# Fitting a minibinder to a loop of ArsC

A protein surface that mixes greasy and charged groups poses a double problem: a binder must cover the nonpolar part without stranding nearby charges and backbone groups away from water. The target here, the protein ArsC, offered such a surface to a 63-residue minibinder. All structures and binding outcomes below were computed, and none was measured.

Target sequence: MTDKPTVLFVCVHNAGRSQMAAGYLQELAGDRIQVLSAGSEPKDRINPVAVEAMAEEGIDIRGNTPKLLTVDAVRESDVVITMGCGDACPIFPGKRYEDWQLDDPAGQDADTVRRIRDDIRARVETLIGELAPAGDRT

Starting binder sequence: SLFWRRLLKRLVRRVAREKGISDYDVRRVEEAAKKLSDRAVRQLYKQIKENPDFLDEFIAELN

The predicted pose of the binder on its target:
Amino acid sequence: MTDKPTVLFVCVHNAGRSQMAAGYLQELAGDRIQVLSAGSEPKDRINPVAVEAMAEEGIDIRGNTPKLLTVDAVRESDVVITMGCGDACPIFPGKRYEDWQLDDPAGQDADTVRRIRDDIRARVETLIGELAPAGDRT
Amino acid sequence: SLFWRRLLKRLVRRVAREKGISDYDVRRVEEAAKKLSDRAVRQLYKQIKENPDFLDEFIAELN
Repeated sequence: MTDKPTVLFVCVHNAGRSQMAAGYLQELAGDRIQVLSAGSEPKDRINPVAVEAMAEEGIDIRGNTPKLLTVDAVRESDVVITMGCGDACPIFPGKRYEDWQLDDPAGQDADTVRRIRDDIRARVETLIGELAPAGDRT
Repeated sequence: SLFWRRLLKRLVRRVAREKGISDYDVRRVEEAAKKLSDRAVRQLYKQIKENPDFLDEFIAELN
């Protein structure tokens, strides 16, 4: 019995887009979907504007640490979502690959970061509906 | 796109011939590639072109 699909979010730095996406998916469906995130060139810490934007939504991502994308993380995943990291992910059979064209929140003002965050939330909600349909609830 | 899918098909057949990969495995690669998005097909083409041994890695994940 396969209990949870695994979703991997990848951006360049694992400090903004992929962290916000992972934060939403974990908050909204972490009991039903395993969530991973990584970067092709990870930063030392999460972008403060991403932390602030997610805190406005009641989601705390401060404890997350940017980490390097690995081949094993891709192999483990059922769905791989790339967010501006180009061709960094190896392509294996039997996996769903998507690319989300999202602006980089680094260096952007709060209103721009909120727009990016809200776009990510909408996409995550759609993804949850596809992976864990409404008929599967407690 | 059809362009990248044609290029991938030709590359896989050429690399398989060079490496002694069976016709059975070539067909399985081609069927698996049909299930990939157009973007993933383009990425797979580039990965195999840059490193032909990646075709072996891809085949290993079929089974």

The site centred on a target loop carrying Pro90, Ile91, Phe92 and Pro93, with Tyr97 on a neighbouring strand. Around them lay the target's charged Arg75, Asp87 and Asp99. The binder met this surface mainly with its third and fourth helices. Each step made one or two replacements in the best design so far and was compared with it.

## 1. Ala40 to Val and Glu61 to Asp

The first step changed binder Ala40 to Val and Glu61 to Asp, and the predicted outcome was a loss of affinity. Val40, in the third helix, touched target Ile91 and Tyr97 as alanine had, but binder Leu36 lost Ile91. Asp61, in the fourth helix, kept the salt bridge to target Arg75 but no longer lay against that side chain. Either change could have loosened the fit, and neither was kept.

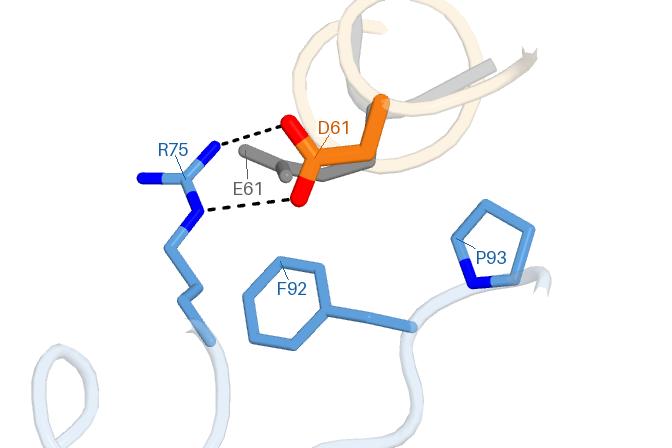
Glu61 to Asp beside target Arg75, Phe92 and Pro93, with the old side chain gray, the new one orange and target residues blue. Throughout, dashed lines are the polar contacts of just the one model drawn; the text follows the consensus of the predictions, so the two can differ.

## 2. Leu36 to Asn and Glu57 to Asp

Relative to the best design so far, changing Leu36 to Asn and Glu57 to Asp seemed to strongly disfavor the modelled complex. The binder could no longer be placed reliably. Leu36, in a binder loop, had covered target Ile91 and Tyr97, a poor setting for a polar amide. Glu57, in the fourth helix, had paired with target Arg75, which a shorter acid might not reach. Both replacements were dropped.

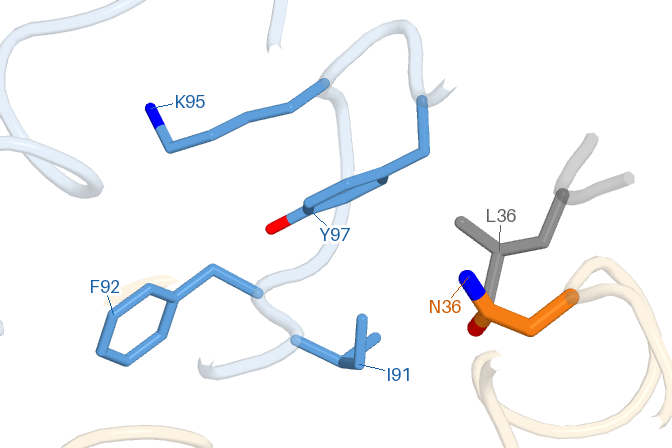
Leu36 to Asn, with target Ile91, Phe92, Lys95 and Tyr97.

## 3. Leu44 to Tyr and Glu61 to Leu

With Leu44 changed to Tyr and Glu61 to Leu, the binder was predicted to hold the target far less avidly. No dependable binding geometry emerged. Leu44, in the third helix, had rested against target Ile91, where tyrosine may have been too bulky, while leucine at 61 could not pair with target Arg75. The pair was discarded.

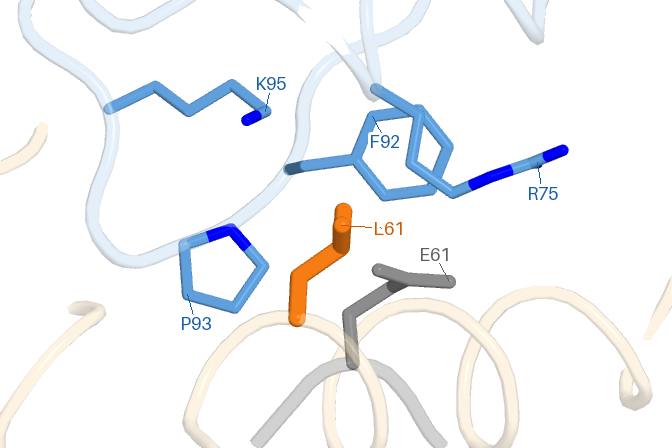
Glu61 to Leu, with target Arg75, Phe92, Pro93 and Lys95.

## 4. Gln43 to Asn

For Gln43 to Asn, the predicted outcome was essentially no change in affinity. The shorter amide, in the third helix, kept its contact with target Ile91 and gave up the one with Asp87, which apparently mattered little here. Gln43 stayed.

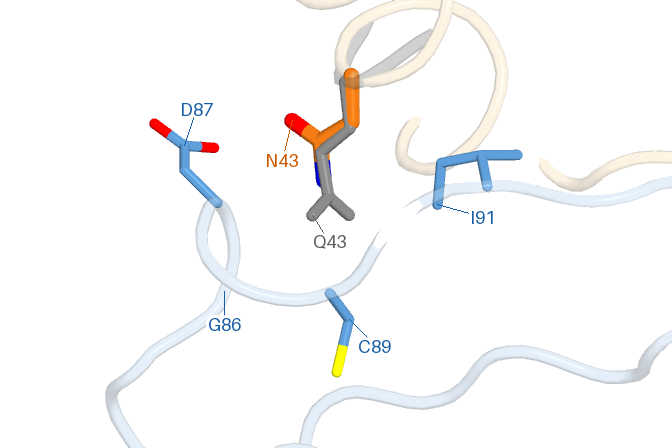
Gln43 to Asn, with target Gly86, Asp87, Cys89 and Ile91.

## 5. Leu44 to Gln and Phe54 to Ser

Changing Leu44 to Gln and Phe54 to Ser seemed to weigh heavily against complex formation in the models. The binder's position became uncertain. Phe54, in the fourth helix, had spanned target Pro90, Ile91 and Phe92, and Leu44 had also met Ile91. Making both polar probably stripped the loop of much of its nonpolar cover, and neither change was retained.

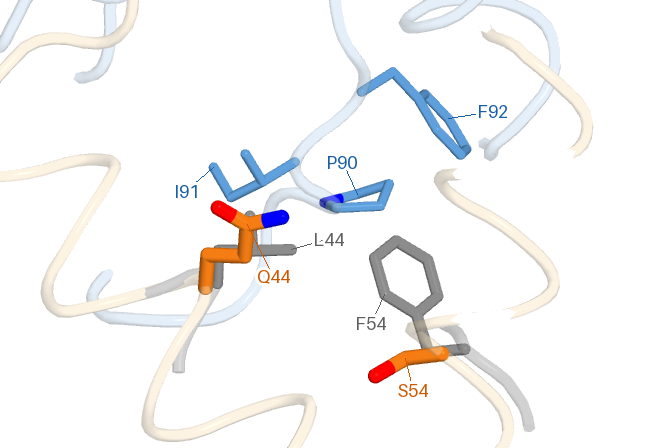
Phe54 to Ser and Leu44 to Gln, with target Pro90, Ile91 and Phe92.

## 6. Ser37 to Pro

With Ser37 changed to Pro, the binder was expected to bind about as before. Serine, in the loop before the third helix, had only grazed target Tyr97, whereas proline settled against it. Proline and aromatic rings often pair well, but the contact brought no clear benefit, and Ser37 stayed.

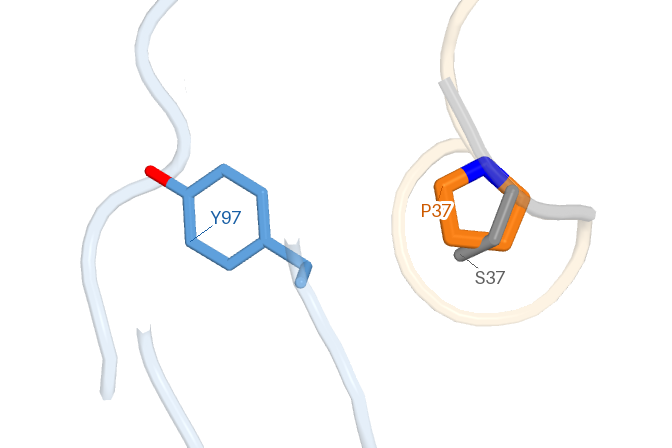
Ser37 to Pro beside target Tyr97.

## 7. Ala40 to Phe and Gln43 to Leu

For Ala40 to Phe with Gln43 to Leu, the prediction was little change in affinity. Phe40 kept target Ile91 and Tyr97 and extended to Thr82, Glu98 and Asp99, while Leu43 met Asp87 and Ile91 as glutamine had. There was evidently room for a ring, but the added surface was largely polar and may have offered it little. Neither replacement was adopted.

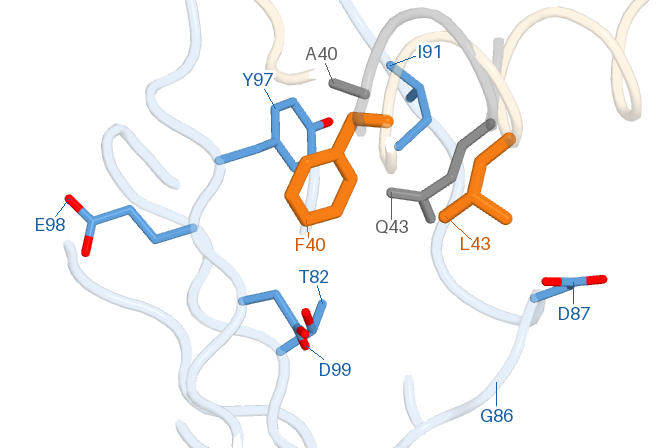
Ala40 to Phe and Gln43 to Leu, with target Thr82, Asp87, Ile91, Tyr97, Glu98 and Asp99.

## 8. Gln47 to Asn

Relative to the best design so far, Gln47 to Asn seemed to favor the modelled complex. From the third helix, both amides hydrogen-bonded to the backbone of target Cys89 and Ile91. Asparagine gave up contact with Pro90, while binder Lys46 came to lie against target Asp87. A shorter side chain has less freedom to lose on binding, so it may have made the same bonds more cheaply. Asn47 was carried forward.

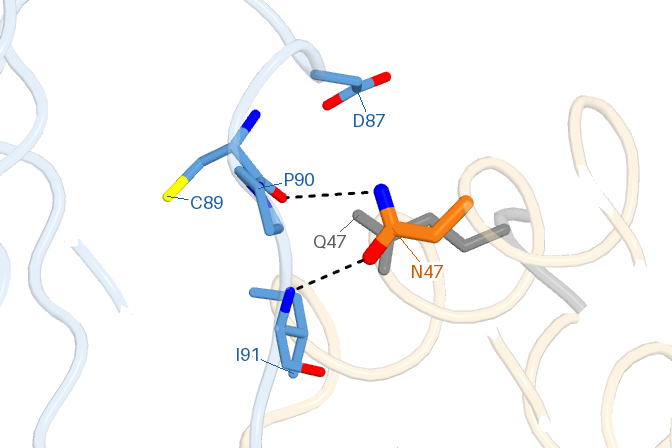
Gln47 to Asn, with target Asp87, Cys89, Pro90 and Ile91.

## 9. Lys46 to Arg and Glu57 to Arg

With Lys46 changed to Arg and Glu57 to Arg, the binder was expected to bind less avidly. Arg46 preserved the salt bridge from the third helix to target Asp87. Arg57 found target Val71 and a salt bridge to Asp72, but put a positive charge near Arg75, glutamate's former partner. That reversal was the likelier cause, though it was not tested alone. Both were set aside.

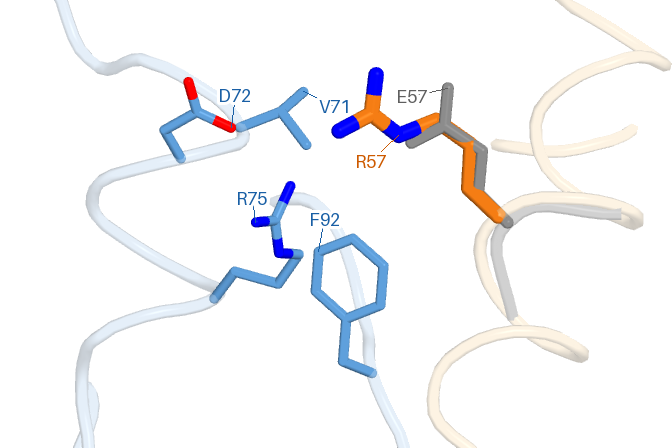
Glu57 to Arg, with target Val71, Asp72, Arg75 and Phe92.

## 10. Arg39 to Thr and Glu57 to Asp

For Arg39 to Thr with Glu57 to Asp, the computed outcome was weaker affinity. Thr39, in the third helix, still touched target Asp99 but could not form arginine's salt bridge. Asp57 lost target Arg75 and merely brushed Phe92, suggesting that the acid needed glutamate's length. Binder Ala40 picked up contact with target Tyr97, evidently too little to compensate. Neither change was kept.

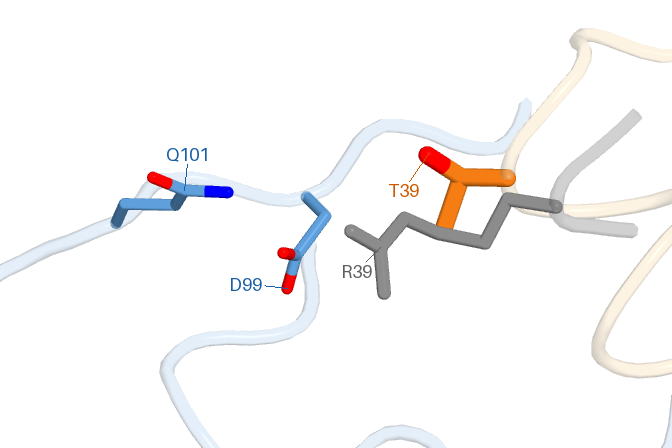
Arg39 to Thr, with target Asp99 and Gln101.

## 11. Leu44 to Asp and Leu62 to Met

Changing Leu44 to Asp and Leu62 to Met seemed to sharply disfavor the predicted complex. No trustworthy arrangement was found. Leu62, near the binder's end, had touched target Pro93, and methionine was a mild substitute. A charge beside target Ile91 was the more suspect change, since burying a carboxylate is costly. Both leucines stayed.

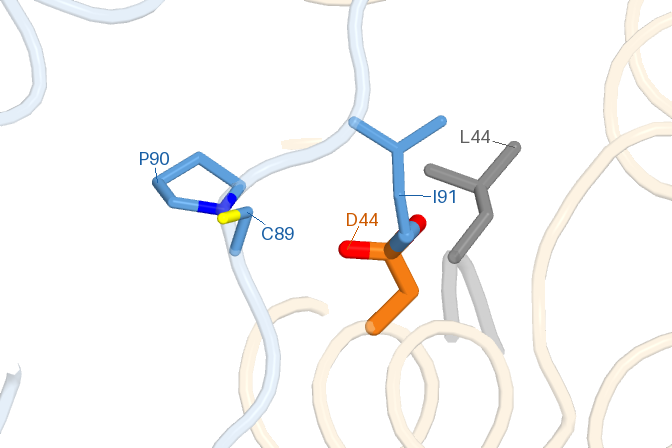
Leu44 to Asp, with target Cys89, Pro90 and Ile91.

## 12. Arg39 to Phe and Asn51 to Asp

With Arg39 changed to Phe and Asn51 to Asp, the binder was predicted to bind more avidly. Phe39 gave up the salt bridge to target Asp99 but lay across that residue and Thr82, and binder Ala40 gained contact with Tyr97. Loop position 51 made no lasting target contact before or after.

Elsewhere, binder Arg42 lost its salt bridge to target Asp87, Gln43 lost contact with Asp87, and Glu61 stopped lying against Arg75 while still pairing with it. The ring's broad face may have outweighed these losses, although an indirect effect of Asp51 could not be excluded. Both were carried forward.

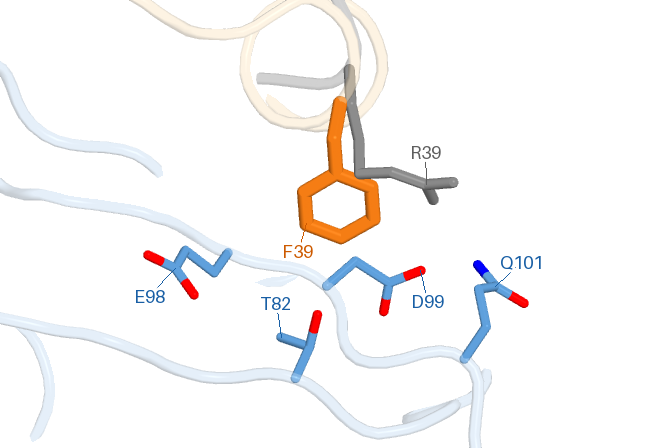
Arg39 to Phe, with target Thr82, Glu98, Asp99 and Gln101.

## 13. Glu61 to Leu

For Glu61 to Leu alone, the predicted outcome was a large loss of affinity. Leucine still touched target Phe92 and Pro93, but the salt bridge to Arg75 was gone. This pointed to the charge as glutamate's main contribution, and suggested that the same replacement had contributed in step 3. Glu61 stayed.

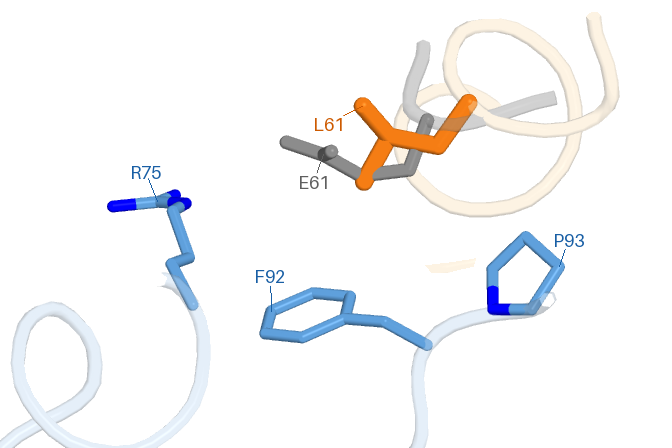
Glu61 to Leu, with target Arg75, Phe92 and Pro93.

## 14. Ala40 to Val and Glu57 to Gly

Relative to the best design so far, Ala40 to Val with Glu57 to Gly seemed to strongly disfavor the computed complex. Gly57 lost the salt bridge to target Arg75, and glycine also tends to destabilize helices. Val40 kept alanine's contacts, but binder Leu36 again lost target Ile91, as in step 1. Since phenylalanine had been accommodated at 40, any fault in valine probably lay in its branching near the backbone. Both replacements were dropped.

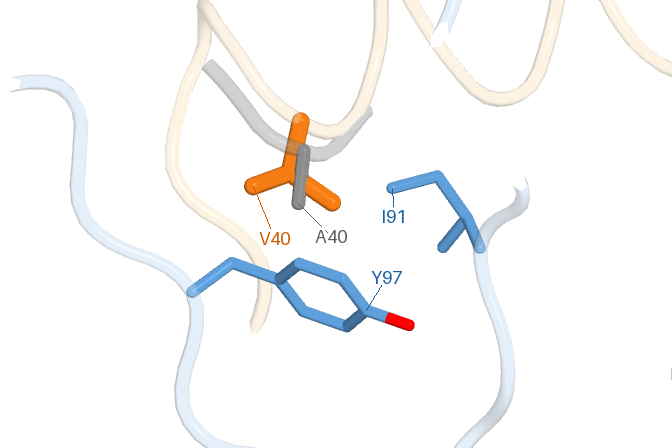
Ala40 to Val, with target Ile91 and Tyr97.

## 15. Glu61 to Tyr

With Glu61 changed to Tyr, the binder was expected to bind much less avidly. Like leucine, tyrosine met target Phe92 and Pro93 without a salt bridge to Arg75. Neither its ring nor its hydroxyl appeared able to stand in for a negative charge, so Glu61 remained.

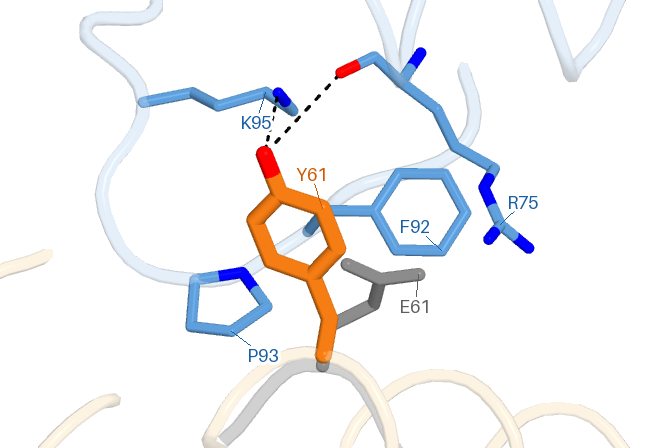
Glu61 to Tyr, with target Arg75, Phe92, Pro93 and Lys95.

## 16. Ser37 to Pro and Gln43 to Asn

For Ser37 to Pro with Gln43 to Asn, the predicted outcome was a gain of affinity. Pro37 rested against target Tyr97, as did binder Leu36 and Phe39, the latter leaving Thr82. Gln43 had by now been touching target Ala88 and Ile91 and hydrogen-bonding to the Cys89 backbone. Asn43 instead met Asp87 and Ile91, and binder Arg42 regained its salt bridge to Asp87.

Each replacement had been neutral alone in the starting design. The benefit may have depended on their combination or on the changes adopted since, and both were carried forward.

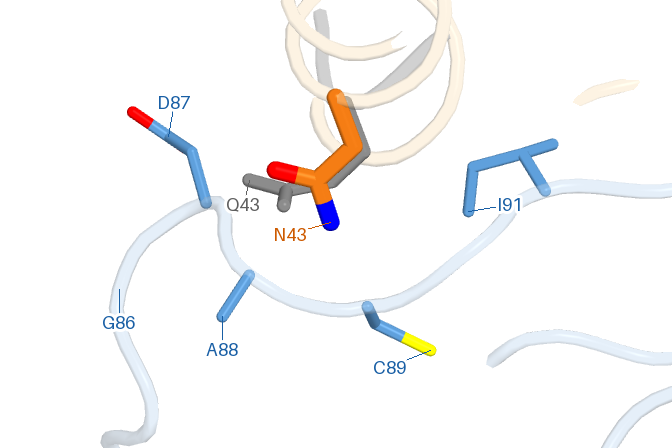
Gln43 to Asn, with target Gly86, Asp87, Ala88, Cys89 and Ile91.

## 17. Phe58 to Tyr

Changing Phe58 to Tyr seemed to disfavor complex formation in the models. Both rings, in the fourth helix, touched target Ile91, Phe92 and Pro93, so the contacts did not explain the difference. The hydroxyl may have lacked a partner in these nonpolar surroundings. Phe58 stayed.

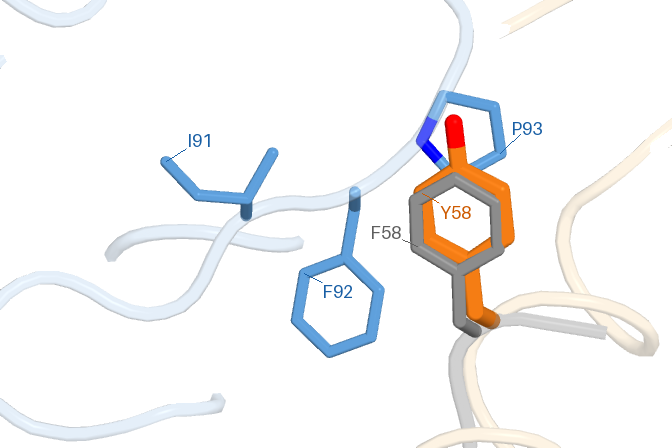
Phe58 to Tyr, with target Ile91, Phe92 and Pro93.

## The resulting design

The best design overall came from step 16 and carried Pro37, Phe39, Asn43, Asn47 and Asp51. It was predicted to bind far better than the starting design, with a confidently modelled interface.

Final binder sequence: SLFWRRLLKRLVRRVAREKGISDYDVRRVEEAAKKLPDFAVRNLYKNIKEDPDFLDEFIAELN

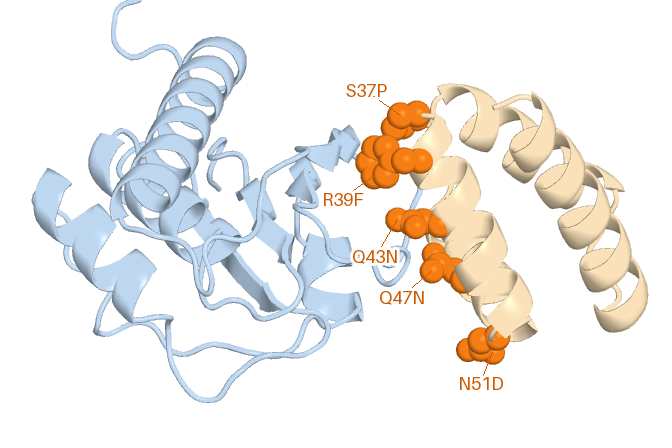
The whole final complex, with the target pale blue, the binder pale orange and side chains that differ from the start as orange spheres.

## What the target wanted from a binder

The predictions favored nonpolar cover for the target's Pro90 to Pro93 loop, supplied by binder Leu36, Ala40, Leu44, Phe54, Phe58 and Leu62. Beside it, target Tyr97 was best served by a design adding Pro37 and Phe39, even without a salt bridge to Asp99.

Around that core, they favored a short amide at binder position 47 to bond with the loop's backbone and, in the final setting, another at 43. Binder Arg42 and Lys46 answered target Asp87, while Glu57 and Glu61 answered Arg75. The evidence for charge was clearest at 61, since 57 was only changed alongside other positions.

The predictions argued against an uncharged residue at 61 and a hydroxyl on the ring at 58. Less certainly, because these came in pairs, they also argued against shortening either glutamate, a positive charge at 57, valine at 40, and polar or charged side chains at 36, 44 and 54.